# Recognizing a Strand Edge and Its Charged Neighbors in a DUF4136 Protein

A binder at this site faces a mixed chemical problem. A β-strand offers backbone hydrogen bonds, nonpolar side chains lie alongside it, and a nearby helix carries both positive and negative charges. One small fold has to suit all three surfaces. The target is a DUF4136 domain-containing protein from Cytophagales, possibly a single domain of it, and the binder is a 67-residue miniprotein.

Target sequence: MGLLIWKYQRSSWILLFILFVSTTQLWAQSNAAKVQAIDEVYRQARISISQKKWLSNHFTINLKRHNLNHSGYYHYSEKFYYALVTPSSPLLQLALVRREKENVDYQQEFLFNPEGKLIYFHEKQNDVKNHPYREVKVYFERGKLLVWNQSNQTDLRLKVGLSPKERVKIILKEARLLQKKLARQLEEM

Starting binder: MSKKIKTYYIKINGKKYKVVFIIEHISEKENSIDPDVYPAPDDEVEDKLFKLLDNYPSSIEEFAKNH

Computed backbone of the complex, before any changes:
């Protein structure tokens, strides 16, 4: 009785453990595969850029007087890579944004899928000497956070008080604003 | 290739600024939009001016009409 019950209970516990491990692994593999697929879209986007397959717009603001000893220097640039679905309907593929503010350099990349949804965001924050303080890679599926990867170094000169969830809302809003900005640029051309 | 120049005159904190956008078709597939500001702004004005330029053309056109 006791030995048989112990053997049966042990087998049930082992089965539950195997089931738990198996479901956890399937979930982890699914997210990793989705991230890998998005990384491949990014790689293909960079190849398309190098092959000049897309139209590009370059917008630059340089307030020259602010290059005095790094205080108040203000530089902003963006590059949009896009295709035209119709002559008045751009499809933004990749947006590269750089801004320099208060001796910190921000570099951002926004990658869109063919449906015009943001799927990848990459941000680097560097000091004037180009040493990275923070790097964030964010992956999206259907407008929702999939993966948040952050190489954490606390930037003592820049404080980030927002949770990843709050930052995701801001990132998604900025992506929509960039798409609208491209459309407005094309109206002026 | 073509080149467009758009000029706006704005007033911030009692001081006049000339804002010039150079819009250029560099090649078949490449375009540029390059604002310049004369005179160069002070620190006080820099943030406000950047926001106007960043949202080109909507913000600068609207601001120029009201100022």
């Amino acid at each position: 009785m006791g030995l048989l019950i112990w053997k049966y209970q042990r087998s049930s516990w082992i089965l539950l453990f195997i089931l738990f491990v198996s479901t956890t692994q399937l979930w982890a593999q699914s997210n990793a595969a989705k991230v890998q697929a998005i990384d491949e879209v990014y790689r293909q986007a960079r190849i398309s850029i190098s092959q000049k397959k897309w139209l590009s717009n370059h917008f630059t603001i340089n307030l020259k007087r602010h290059n005095l000893n790094h205080s108040g220097y203000y530089h902003y640039s963006e590059k949009f890579y896009y295709a035209l679905v119709t002559p008045s309907s751009p499809l933004l593929q990749l947006a590269l944004v750089r801004r320099e503010k208060e001796n910190v350099d921000y570099q951002q990349e926004f990658l869109f899928n063919p449906e015009g949804k943001l799927i990848y965001f990459h941000e680097k924050q560097n000091d004037v000497k180009n040493h990275p303080y923070r790097e964030v890679k964010v992956y999206f599926e259907r407008g929702k956070l999939l993966v948040w990867n952050q190489s954490n170094q606390t930037d003592l000169r820049l404080k980030v008080g927002l949770s990843p969830k709050e930052r995701v809302k801001i990132i998604l809003k900025e992506a929509r604003l960039l798409q609208k900005k491209l459309a407005r640029q094309l109206e002026e051309m | 290739m073509s080149k467009k120049i758009k000029t706006y005159y704005i007033k911030i904190n009692g001081k006049k600024y000339k804002v010039v956008f150079i819009i250029e078709h560099i090649s078949e597939k490449e375009n540029s939009i390059d604002p310049d500001v004369y005179p160069a702004p002070d620190d006080e004005v820099e943030d406000k001016l950047f926001k106007l330029l960043d949202n080109y053309p909507s913000s600068i056109e609207e601001f120029a009409k009201n100022h």

All structures and binding effects here are computed, not measured. Each round makes swaps in the binder and compares the result with the baseline, the best design so far.

## Round 1: K29D and A40K

Binder Lys29, in a loop, hydrogen-bonds to the backbone of target Lys52, rests on Leu55 and pairs backbones with Ser56. Binder Ala40, also in a loop, grazes target Arg65. With K29D and A40K, the predicted grip loosens, and the baseline stands.

Asp29 keeps the other contacts but loses the bond to Lys52, while Lys40 puts a positive charge beside Arg65. Either the lost bond or the repulsion could be responsible.

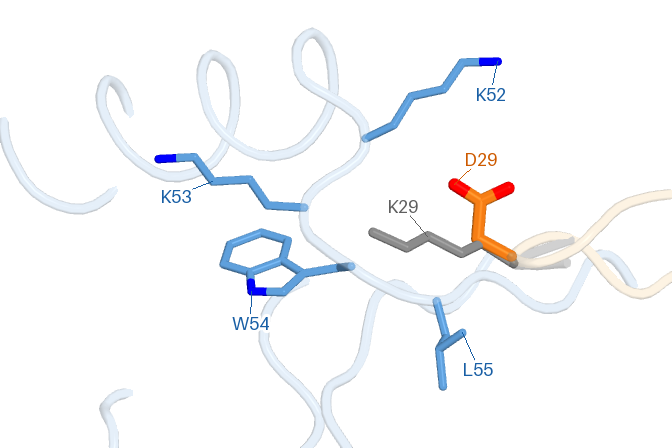
K29D near target Lys52, Lys53, Trp54 and Leu55, with the old side chain gray, the new one orange and target residues blue. Throughout, dashed lines are the polar contacts of just the one model drawn; only those that persist from model to model count as bonds in the text.

## Round 2: D34T and S58D

Asp34, in the binder's third strand, brushes target Thr60, and Ser58, in its second helix, brushes target Arg184. The prediction for D34T with S58D is a probable improvement, and both swaps enter the baseline.

Thr34 remains marginal, whereas Asp58 forms a salt bridge with Arg184. That pairing may contribute, but neither swap is tested alone.

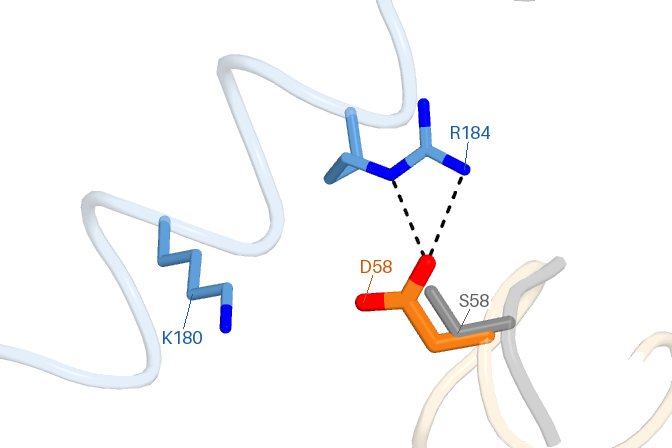
S58D beside target Lys180 and Arg184.

## Round 3: D47E and D58N

Asp47, in the binder's first helix, has no lasting target contact, and Asp58 pairs with target Arg184. The D47E/D58N variant is no different from the baseline in predicted binding and is not kept.

Glu47 just reaches target Lys101, and neutral Asn58 gives up the salt bridge. Unless the swaps offset each other, that bridge appears dispensable.

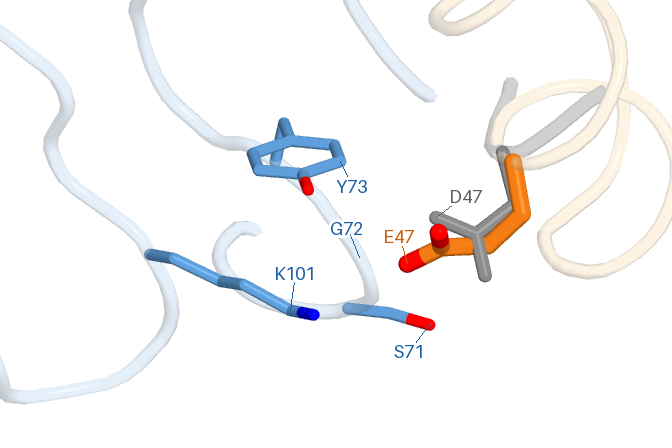
D47E with target Ser71, Gly72, Tyr73 and Lys101.

## Round 4: D43N and D58W

Asp43, in the binder's first helix, lightly touches target His70, while Asp58 bridges to target Arg184. If D43N and D58W were made, the model expects binding to be compromised, so the baseline stays.

Asn43 lies against His70 and hydrogen-bonds to it, but Trp58 only skims Arg184, and binder Pro35 loses touch with target Thr60. A bulky ring may suit this charged patch poorly, although Asn43 cannot be cleared.

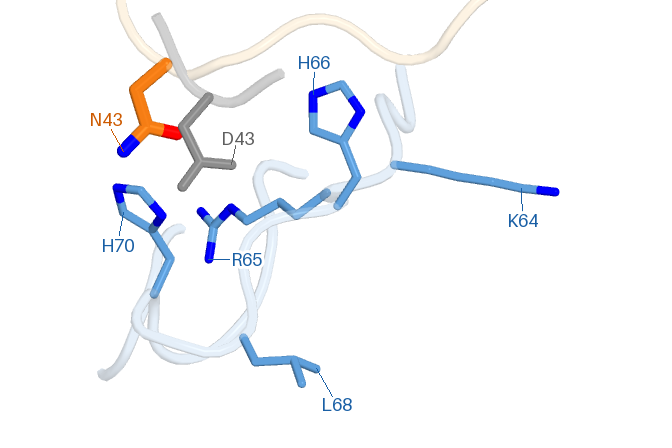
D43N among target Lys64, Arg65, His66, Leu68 and His70.

## Round 5: L49M and P57L

Leu49, in the binder's first helix, grazes target Leu63. Pro57, in the second, sits against target Arg184 and Glu188. L49M and P57L leave the predicted grip as it was, and neither is retained.

Met49 makes no steady contact, Leu57 covers the same residues as proline, and binder Tyr56 gains contact with target Arg184 and Gln185. The proline ring itself seems unnecessary here.

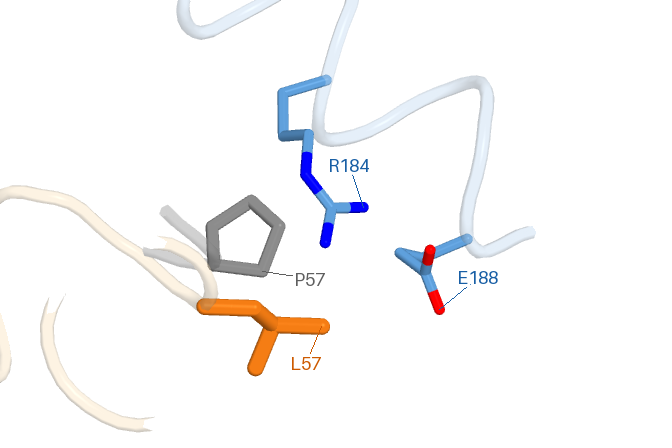
P57L next to target Arg184 and Glu188.

## Round 6: D42N and E61D

The binder's loop residue Asp42 has no stable partner, and Glu61, in its second helix, lies near the like-charged target Glu188. D42N with E61D is computed to be a probable wash, leaving the baseline unchanged.

Asn42 only brushes target Lys64, and Asp61 remains near Glu188. Shortening the acid apparently leaves the electrostatics much the same.

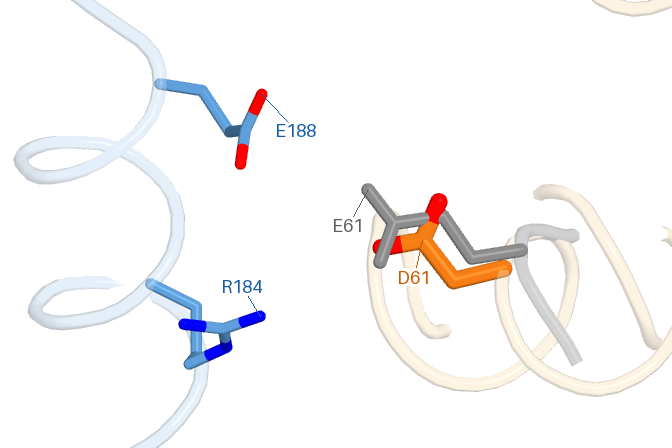
E61D near target Arg184 and Glu188.

## Round 7: P35L and L49Y

Pro35, in the binder's third strand, nestles against target Phe59, Thr60 and Ile61, while Leu49 grazes target Leu63. The P35L/L49Y variant is a weaker predicted binder than the baseline and is dropped.

Leu35 adds backbone bonds to target Thr60 and Asn62, and Tyr49 finds no steady partner. The binder shifts, separating its Ile33 from target Met189 and its Leu53 from target Ile61. Extra strand pairing may come at the expense of the wider fit.

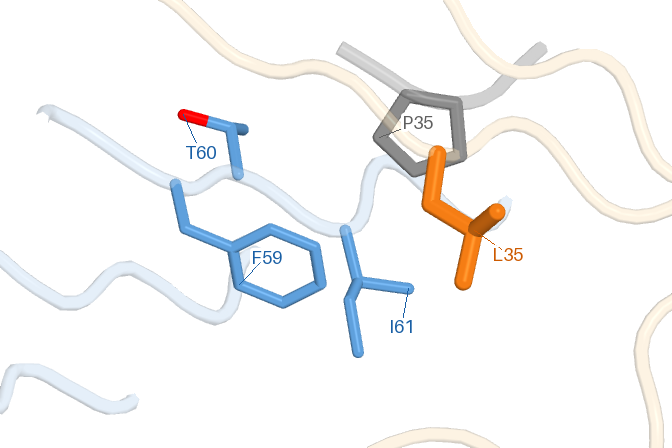
P35L against target Phe59, Thr60 and Ile61.

## Round 8: E30D and N31V

In the binder's third strand, Glu30 skims target Ser56. Asn31 pairs backbones with target Ser56 and His58, hydrogen-bonds to Asn57 and Tyr82, and touches Met189. With E30D and N31V, predicted binding would be severely compromised, so the baseline holds.

The model cannot place this variant reliably. Valine lacks asparagine's hydrogen-bonding amide, which is a likely cause, though Asp30 may share the blame.

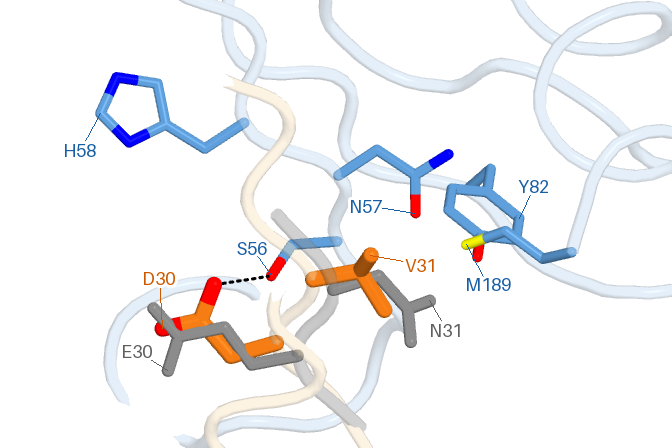
N31V and E30D with target Ser56, Asn57, His58, Tyr82 and Met189.

## Round 9: I33P and D54E

Binder Ile33 pairs backbones with target His58 and Thr60 and lies against Phe59, Gln185 and Met189. Asp54, in the binder's first helix, holds target Lys181 by a salt bridge and a backbone hydrogen bond, but sits near the acidic Glu78. I33P and D54E loosen the predicted grip drastically and are discarded.

No trustworthy arrangement of the complex emerges. Proline has no backbone NH to donate, so it probably breaks the strand pairing. The effect of Glu54 cannot be separated.

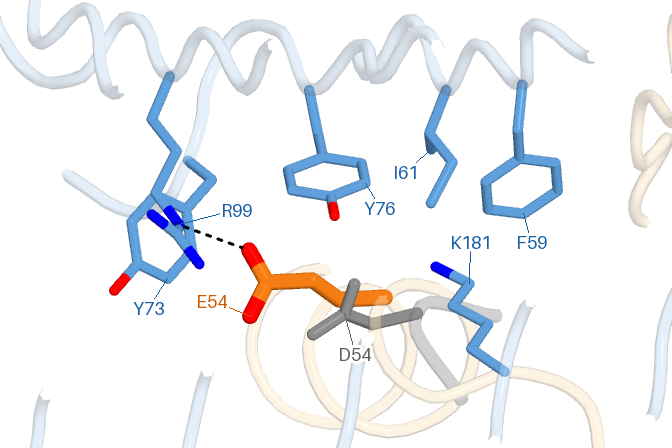
D54E with target Phe59, Ile61, Tyr73, Tyr76, Arg99 and Lys181.

## Round 10: P57N and E61R

Binder Pro57 leans on target Arg184 and Glu188, and binder Glu61 lies close to that same acid. For P57N with E61R, the model indicates a probable wash, and the baseline remains.

Arg61 turns repulsion into a salt bridge with Glu188. However, Asn57 loses contact with Arg184, and binder Asp58 now sits near Glu188. Gains and losses may cancel, or these charges may matter little.

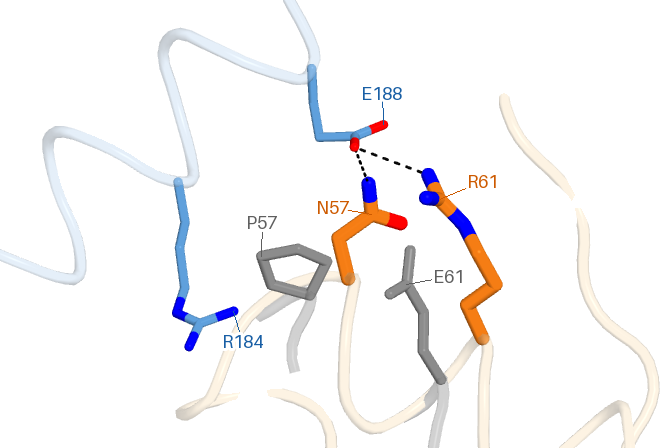
P57N and E61R beside target Arg184 and Glu188.

## Round 11: N31S and D43S

Binder Asn31 supplements its strand pairing with contacts to target Asn57, Tyr82 and Met189, while Asp43 just touches target His70. The N31S/D43S variant is predicted to bind more weakly than the baseline and is set aside.

Ser31 retains only the backbone bonds, Ser43 has no steady contact, and binder Asp54 loses its bridge to target Lys181. Together with round 8, this suggests that the asparagine side chain supplies something strand pairing alone cannot.

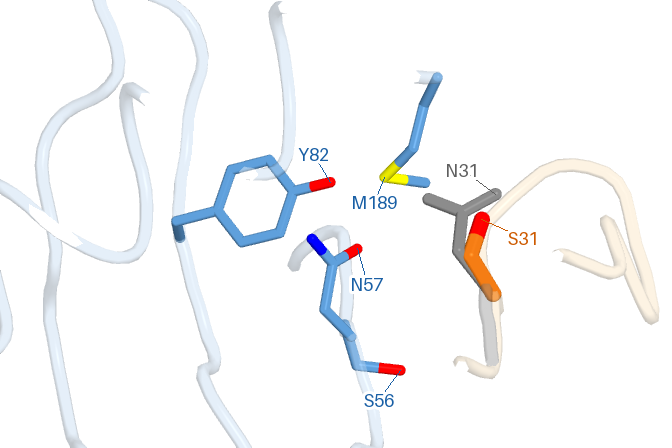
N31S near target Ser56, Asn57, Tyr82 and Met189.

## Round 12: D54P and N55G

Binder Asp54 bridges to target Lys181 while lying near target Glu78, and its neighbor Asn55 has no lasting contact. If D54P and N55G were made, the model expects binding to improve. Both are carried into the baseline.

Pro54 gives up the salt bridge but keeps the backbone bond to Lys181, escapes the repulsion and settles against target Ile61 and Tyr76. Binder Phe50 also gains contact with target Leu63 and His75. A nonpolar ring plausibly suits this patch better than an acid. Gly55 makes no steady contact, but may help the helix end accommodate proline.

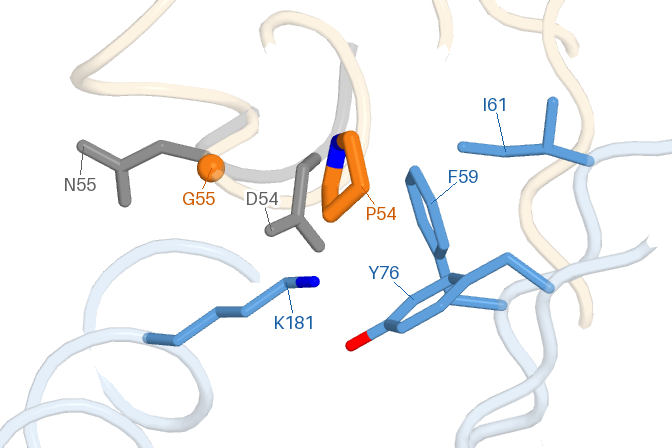
D54P and N55G with target Phe59, Ile61, Tyr76 and Lys181.

## Round 13: P35I and D58E

In the new baseline, binder Pro35 rests on target Ile61, and Asp58 bridges to target Lys180 and Arg184. P35I and D58E sharply loosen the predicted grip, and neither is adopted.

Ile35 trades Ile61 for target Phe59 and, like leucine earlier, bonds to the backbone of Thr60 and Asn62. Binder Phe21 loses Phe59, and Glu58 loses both bridges despite keeping its charge. Larger residues at position 35 may disturb the fit, though neither is tested alone.

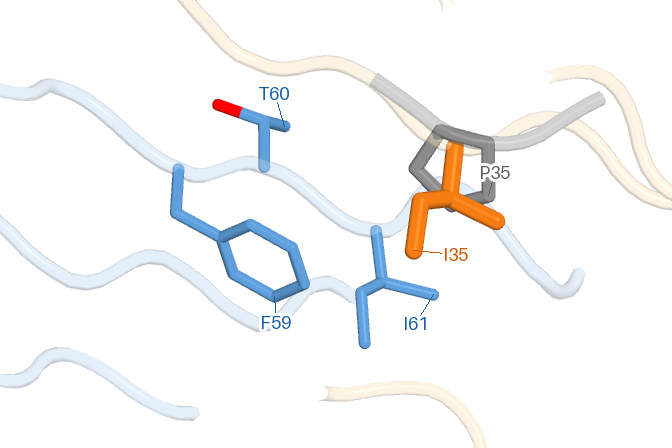
P35I beside target Phe59, Thr60 and Ile61.

## Round 14: P57Y and E61D

Binder Pro57 contacts target Arg184 and Glu188, while Glu61 now bridges to Arg184 and remains near Glu188. P57Y with E61D gives a probable impairment, a large one in the model, and the baseline stands.

Tyr57 keeps both contacts and Asp61 keeps the bridge, but binder Asn31, Phe50 and Asp58 lose target Tyr82, Leu63 and Lys180, respectively. Since E61D appeared harmless on the earlier baseline, tyrosine's bulk is the likelier cause. The local contacts alone do not explain the drop.

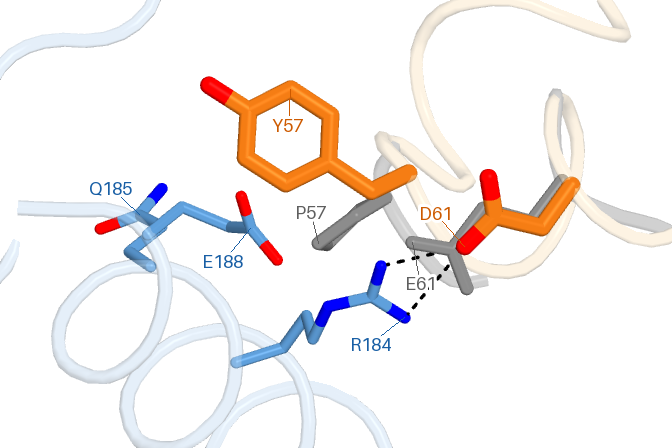
P57Y and E61D with target Arg184, Gln185 and Glu188.

## Round 15: E30R and I33V

Binder Glu30 grazes target Ser56, and Ile33 reaches from the paired strand to target Phe59, Gln185 and Met189. The E30R/I33V variant is a weaker binder than the baseline by prediction and is not kept.

Arg30 gains a hydrogen bond to target His58. Val33 preserves the backbone pairing and touches Phe59, but falls short of Gln185 and Met189. One missing carbon may thus cost the connection to the target helix.

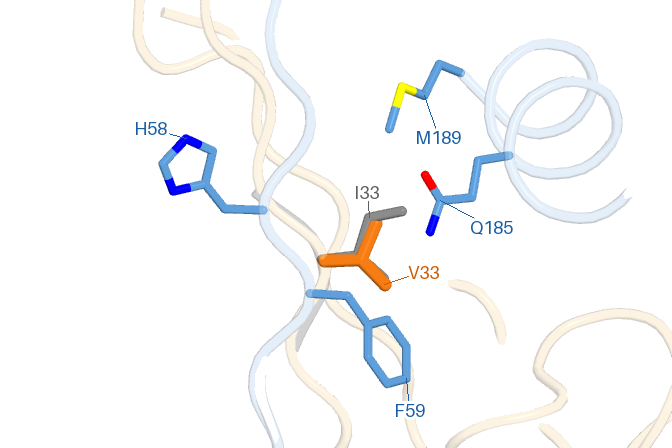
I33V among target His58, Phe59, Gln185 and Met189.

## Round 16: E46Q and D58Q

Glu46, in the binder's first helix, lies against target Leu63, and Asp58 bridges to target Lys180 and Arg184. With E46Q and D58Q, predicted binding would be essentially untouched, so the baseline stays.

Gln46 adds contact with target Tyr74 and a hydrogen bond to the Lys64 backbone, while Gln58 loses both bridges. The changes may offset each other, or an amide may simply suffice at position 58, as round 3 suggests.

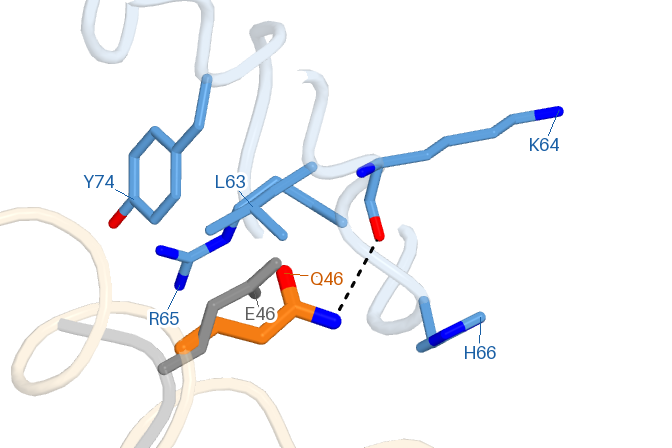
E46Q with target Leu63, Lys64, Arg65, His66 and Tyr74.

## The resulting design

The best design is the baseline from round 12, carrying D34T, S58D, D54P and N55G. Its predicted binding is far better than that of the start, and its interface is modelled with confidence.

Final binder: MSKKIKTYYIKINGKKYKVVFIIEHISEKENSITPDVYPAPDDEVEDKLFKLLPGYPDSIEEFAKNH

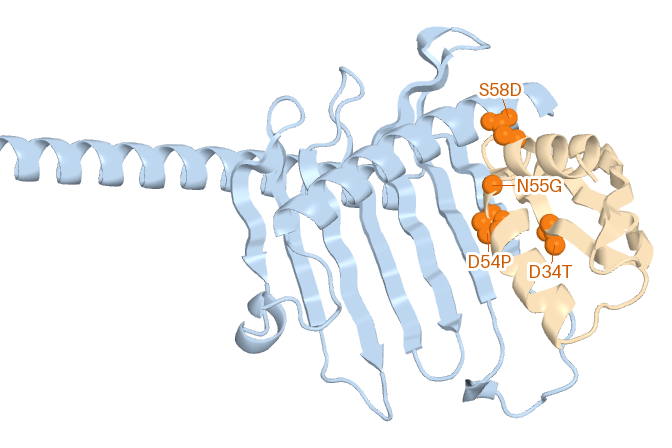
The whole final complex, with the target pale blue, the binder pale orange and side chains that differ from the start as orange spheres.

## What this target asks of a binder

Because every swap has a partner, the preferences at single positions are inferences. The predictions favor a binder strand paired with target Ser56, His58 and Thr60. Along it, they favor Lys29 reaching the target backbone, an amide at 31 for target Asn57 and Tyr82, isoleucine at 33 spanning target Phe59 and Met189, and compact proline at 35.

Beside the strand, they favor nonpolar cover for target Ile61, Leu63 and Tyr76, supplied by binder Phe50, Leu53 and Pro54, with Gly55 following. Charge pairing with the target helix looks more negotiable: Asp58 fits, but variants with neutral amides there fare about as well.

The predictions argue against proline or a shorter side chain at binder position 33, losing the amide at 31, enlarging 35, placing large aromatic rings at 57 or 58, and lengthening Asp58 to glutamate. New hydrogen bonds appear to offer little when the surrounding fit is lost.